The binding site on UPF0235 protein LBJ_1240, from Leptospira borgpetersenii serovar Hardjo-bovis, poses a mixed chemical problem. Methionine, isoleucine, phenylalanine and proline side chains lie among lysines and an arginine, so a binder must cover nonpolar surface while leaving nearby charges paired or solvated.

Target sequence: MKFTVRVKPNSKKIFFRKEEDGSVTIAVREPALEGKANEAVIETISREMKIPKRKIRIVSGEKGKKKTIEIDP

Starting binder, a 117-residue nanobody: EVQLVESGGGLVQTGGSLRLSCTASGSISSFAAIGWYRQVPGTQYELVAGILSFGPINYEDSVKGRFTISRDNAKNTLYLQMNSLKPEDTGMYYCAGYEKGAEEFSWGQGTQVTVSS

The predicted pose of the binder on its target:
Amino acid sequence: MKFTVRVKPNSKKIFFRKEEDGSVTIAVREPALEGKANEAVIETISREMKIPKRKIRIVSGEKGKKKTIEIDP
Amino acid sequence: EVQLVESGGGLVQTGGSLRLSCTASGSISSFAAIGWYRQVPGTQYELVAGILSFGPINYEDSVKGRFTISRDNAKNTLYLQMNSLKPEDTGMYYCAGYEKGAEEFSWGQGTQVTVSS
């Protein structure tokens, strides 16, 4: 199953917010540096949804603030 | 572990309708993600429709506009309304999902849907 996230890096507030269009806004403390923000996004999704991190993948937008997330079976 | 049991499959003519049901032994609201998968023998499972706990719904492109996923938390049931059925919709349909905190995906045993010409 897939959903779209919009990432706010370098945030003082960490949150997971559902938007009315079916996307999610995720704010992380980590900088927009590749890898660091992506790791924090996966960690946040795992914690909020209680799904193992190994089942969560960024399948597009790895270098952008708009990312597509896949939750694998 | 929550168990999932599908029902509502059967034989139907092209253009017909079926409604699949999936009942959970625990609470359907305890799933972070739950949906319907299908498999034609010799192929991989494909997601047909899914609901994420925070709201987003996914549909496979070939079923958009024809199939509707829904849930009724009071009846502890997930539904798939299938309209305008085509022979290519034939397959084994599985209710499946992630219960919050589980290590592995939970699968039902499946219900057969067969669409004849």

All structures and binding outcomes here are computed, and none is measured. Numbering is sequential along each chain and follows no antibody scheme. Each step mutates the parent, the best nanobody design up to that point.

## Step 1: Y98→F + K100→Y

In CDR3, Y98 packs against target I51, K55 and I71 and hydrogen-bonds to the D72 backbone, while K100 rests on target K50. Predicted binding is much weaker than the parent's. F98 contacts target I51 and P52, and Y100 target M49 and K50. Binder Y37 and F105 gain contacts, but L52 leaves target M1 and F54 leaves target F3. The missing hydroxyl or the shifted CDR2 packing may be responsible, and the parent is kept.

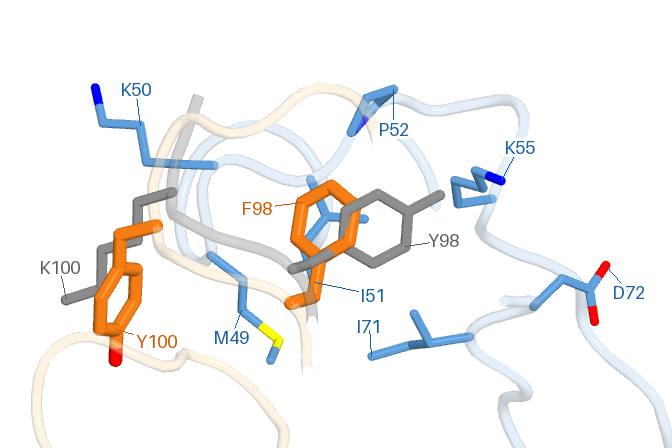
Y98→F + K100→Y near target M49, K50, I51, P52 and D72, with old side chains gray, new ones orange and target residues blue. The close-ups each come from a single predicted structure, whose polar contacts are dashed; the text follows the consensus of the predictions, so the two can differ.

## Step 2: K100→I + F105→M

Both mutations lie in CDR3, where K100 meets target K50 and F105 meets target P73. With this pair present, the binder's hold is expected to loosen greatly. The variant cannot be placed reliably on the target, so its contacts are unknown. Methionine may be a poor substitute for an aromatic ring against proline.

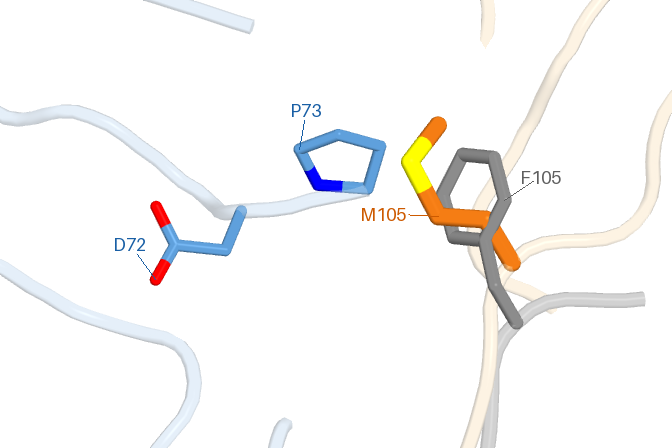
F105→M beside target D72 and P73.

## Step 3: G50→L + Y98→W

G50 in CDR2 grazes target M1, and Y98 bridges target I51, K55, I71 and D72. Incorporating the two mutations is predicted to reduce affinity sharply. No dependable binding geometry emerges. Both add bulk, which makes crowding a plausible cause.

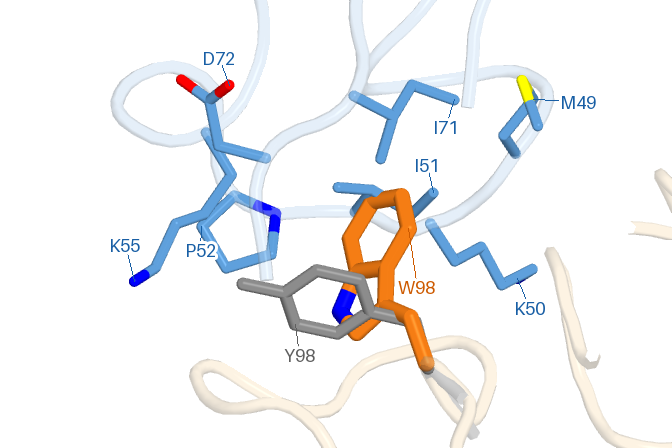
Y98→W overlaid on the parent's pose, among target I51, P52, K55, I71 and D72.

## Step 4: G35→S + G55→R

G35 in CDR1 and G55 in CDR2 make marginal contact with target M1 and K18, respectively. The variant is modelled to bind far less strongly than the parent. Its placement is uncertain, leaving no contacts to explain the loss. The glycines may support the binder's own conformation, or arginine may repel target K18.

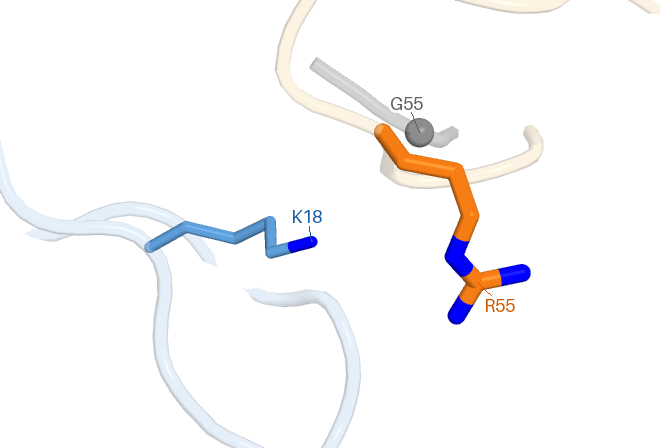
G55→R beside target K18.

## Step 5: Y98→F + E103→N

Y98 hydrogen-bonds to target D72, while E103, also in CDR3, holds target R54 through a salt bridge and a backbone hydrogen bond. Following these mutations, computed binding is greatly reduced. The complex is poorly defined, perhaps because the hydroxyl and the negative charge are removed together.

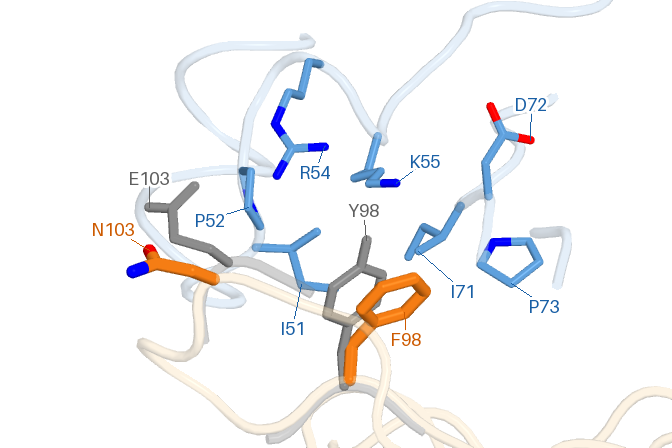
Y98→F + E103→N superposed on the parent's pose, with target I51, R54, K55, I71 and D72.

## Step 6: A32→L + Y98→F

A32 in CDR1 touches target M49 and I51; Y98 shares I51 and bonds to the target D72 backbone. The prediction is improved binding, and this variant becomes the parent.

L32 keeps both of alanine's partners, and F98 settles against target I51 and P52 without the hydrogen bond. Framework Y37 gains target P73, and binder F54 and P56 reach target G22. F54 loses its backbone hydrogen bond to target K18, and binder N58 its packing on target K2. Leucine and phenylalanine plausibly cover the nonpolar patch around target I51 more fully. Because Y98→F also occurs in two losing pairs, it does not ensure a gain by itself.

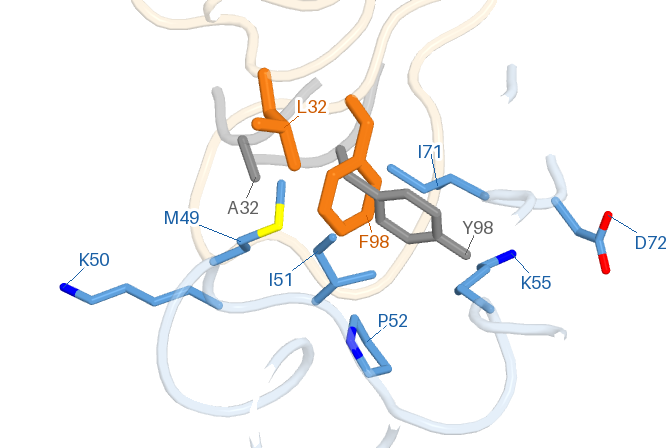
A32→L + Y98→F around target M49, I51, P52, I71 and D72.

## Step 7: K100→P + E103→R

In the new parent, K100 only brushes target K50, and E103 retains both interactions with target R54. With these mutations in place, the hold is predicted to tighten, and both are carried forward.

P100 packs against target K50, while R103 keeps the backbone hydrogen bond to target R54 but has no salt bridge. Binder N58 regains packing on target K2, and F105 adds target K55. Proline may stiffen CDR3 in a suitable shape while removing a positive charge near a target lysine. The contacts do not explain why arginine is accepted near another arginine, and neither mutation is tested alone.

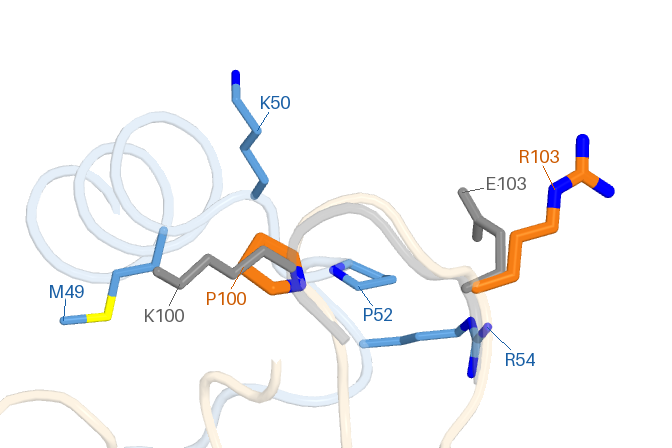
K100→P + E103→R with target M49, K50, P52 and R54.

## Step 8: L32→Y + N58→W

L32 covers target M49 and I51. N58, in CDR2, lies against target M1 and K2 and hydrogen-bonds to the K2 backbone. Introducing the two aromatics is expected to cut affinity severely. No reliable complex is obtained. The rings may be too large, and tryptophan is unlikely to reproduce the amide's bonding geometry.

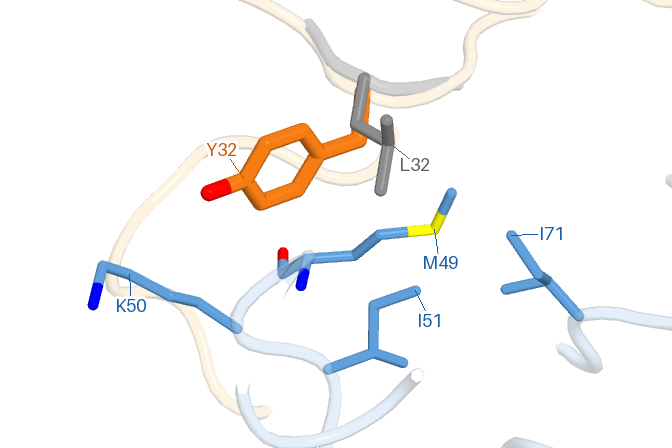
L32→Y overlaid on the parent's pose, near target M49, K50, I51 and I71.

## Step 9: P56→Y + N58→G

Within CDR2, P56 contacts target G22, and N58 engages target M1 and K2. This variant is predicted to bind much more weakly than the parent. Its orientation is unresolved. Losing a proline and gaining a glycine could loosen the loop, besides removing the amide.

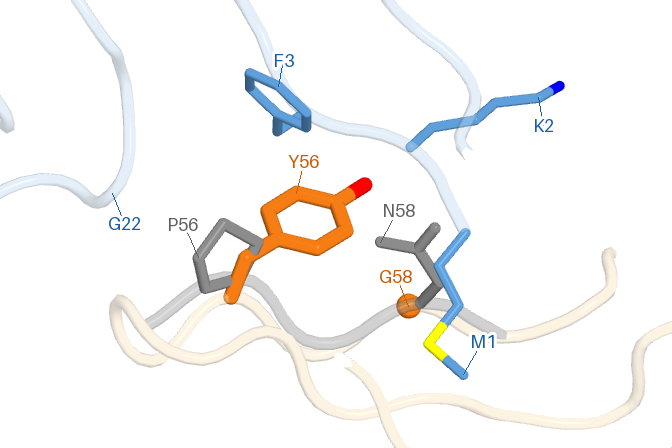
P56→Y + N58→G placed on the parent's pose, with target M1, K2, F3 and G22.

## Step 10: N58→V + F105→M

N58 bonds to the target K2 backbone, and F105 now spans target K55, I71, D72 and P73. After these mutations, modelled binding falls steeply, and no trustworthy contacts can be assigned. Valine's side chain cannot hydrogen-bond and methionine lacks a flat ring, so two separate anchors may suffer.

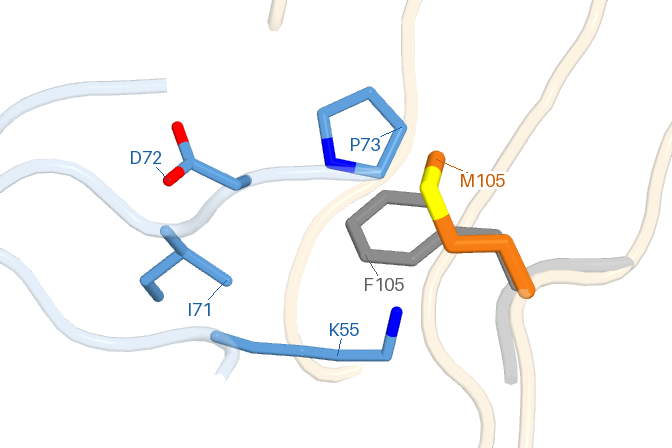
F105→M superposed on the parent's pose, against target K55, I71, D72 and P73.

## Step 11: L32→A + F98→Y

These mutations restore the starting residues where L32 contacts target M49 and I51, and F98 target I51 and P52. The computed outcome is far weaker binding than the parent's. A32 reaches only target I51. Y98 keeps phenylalanine's partners and hydrogen-bonds to the backbone of target K50, where it originally bonded to D72. Binder F54 and P56 lose target G22, and F105 loses target K55. This supports the value of the L32 and F98 pair, and suggests that an added hydrogen bond does not repay the lost packing.

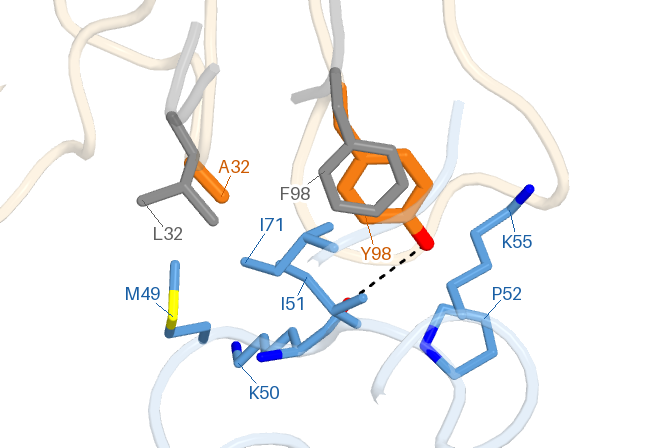
L32→A + F98→Y among target M49, K50, I51 and P52.

## Step 12: A102→K + F105→M

In CDR3, A102 skims target P52, while F105 lies across target K55 and the target's C-terminal residues. With both mutations present, the predicted hold loosens greatly. The binding mode is unclear. Every pair containing F105→M fares badly, which hints that the ring matters, although lysine near a basic surface could also contribute.

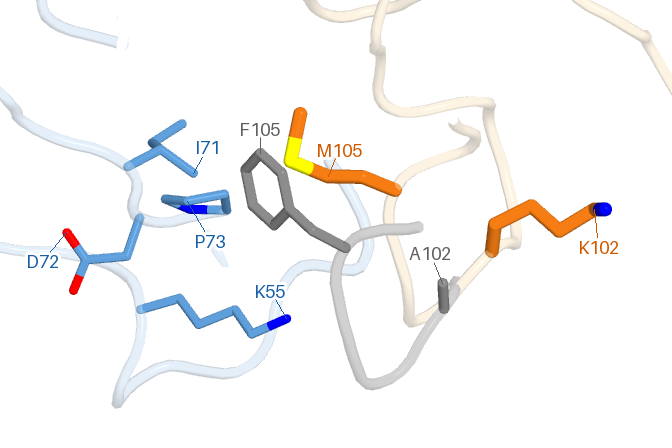
A102→K + F105→M with target K55, I71, D72 and P73.

## Step 13: P56→T + N58→L

P56 sits on target G22, and N58 bonds to the target K2 backbone. Incorporating this pair lowers predicted affinity by a wide margin. No convincing arrangement is found. Leucine approximates asparagine's size without its polarity, so the lost hydrogen bond may matter, as may the lost proline constraint.

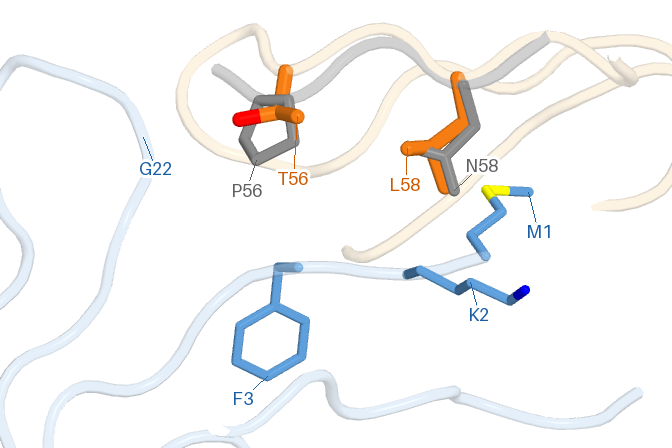
P56→T + N58→L overlaid on the parent's pose, beside target M1, K2, F3 and G22.

## Step 14: L32→V + N58→M

L32 rests on target M49 and I51, and N58 on target M1 and K2. The variant is expected to bind far less strongly than the parent. Its contacts cannot be established. Valine may be too short to reach target M49, and methionine again removes the amide.

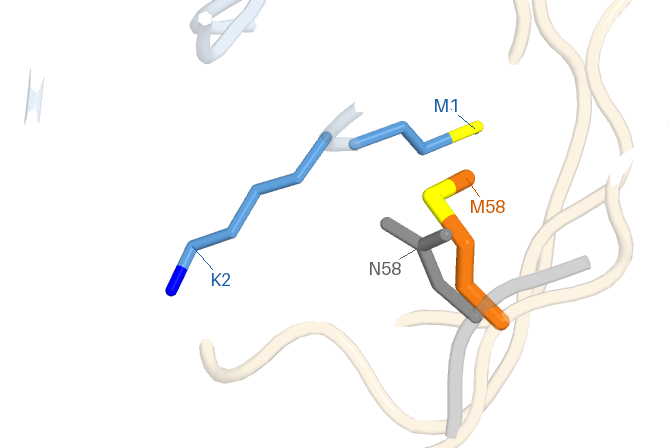
N58→M placed on the parent's pose, next to target M1 and K2.

## Step 15: I34→M + F54→I

I34 in CDR1 scarcely meets target M1, whereas F54 in CDR2 nestles among target F3, K18, G22, V24 and M49. Following these mutations, predicted binding is much reduced, with no well-defined complex. Isoleucine probably fills the ring's site poorly, although methionine could also disturb the nanobody's own packing.

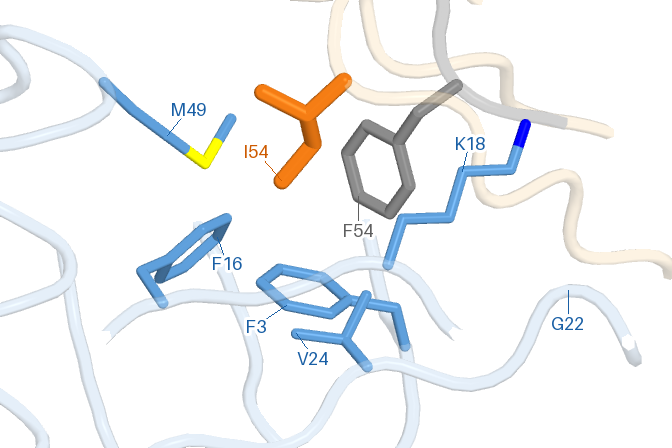
F54→I among target F3, F16, K18, G22, V24 and M49.

## Step 16: L52→T + G101→Y

L52 in CDR2 contacts target M1 and F3, and G101 in CDR3 forms a backbone-to-backbone hydrogen bond with target K50. Modelled binding is greatly weakened relative to the parent. The variant's position remains uncertain. Threonine offers less nonpolar surface, and tyrosine may disfavor a loop conformation open to glycine.

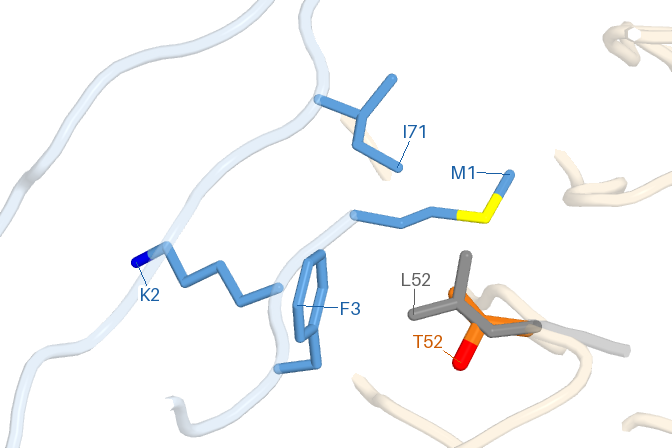
L52→T superposed on the parent's pose, near target M1, K2, F3 and I71.

## The resulting design and the target's preferences

The best design is that of step 7, carrying A32→L + Y98→F + K100→P + E103→R. It is predicted to bind far better than the starting nanobody, with a confidently modelled interface.

Final sequence: EVQLVESGGGLVQTGGSLRLSCTASGSISSFLAIGWYRQVPGTQYELVAGILSFGPINYEDSVKGRFTISRDNAKNTLYLQMNSLKPEDTGMYYCAGFEPGAREFSWGQGTQVTVSS

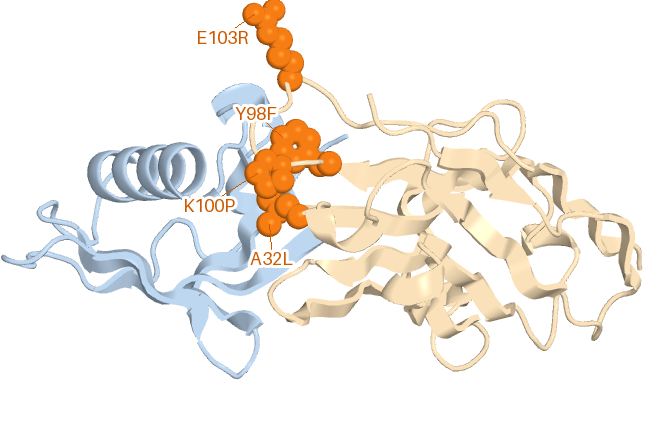
The whole final complex, with the target pale blue, the binder pale orange and side chains that differ from the start as orange spheres.

The predictions favor closely fitted nonpolar side chains in three areas. Binder L32 and F98 cover target M49, I51 and P52. Binder L52 and the F54 ring cover target M1, F3 and V24. The binder's F105 ring lies over the target's C-terminus, joined at target P73 by framework Y37 and W107.

The favored polar contacts are a small amide at binder position 58 for the target K2 backbone, backbone hydrogen bonds from G101 and R103 to target K50 and R54, and an acidic E104, never varied here, for target R54 and K55. With proline at binder position 100, a salt bridge from position 103 appears dispensable.

The predictions disfavor variants that replace binder N58, remove the F54 or F105 rings, enlarge the glycines near the interface, or exchange L32 for a smaller or aromatic residue. All mutations come in pairs, so each single-position preference remains an inference.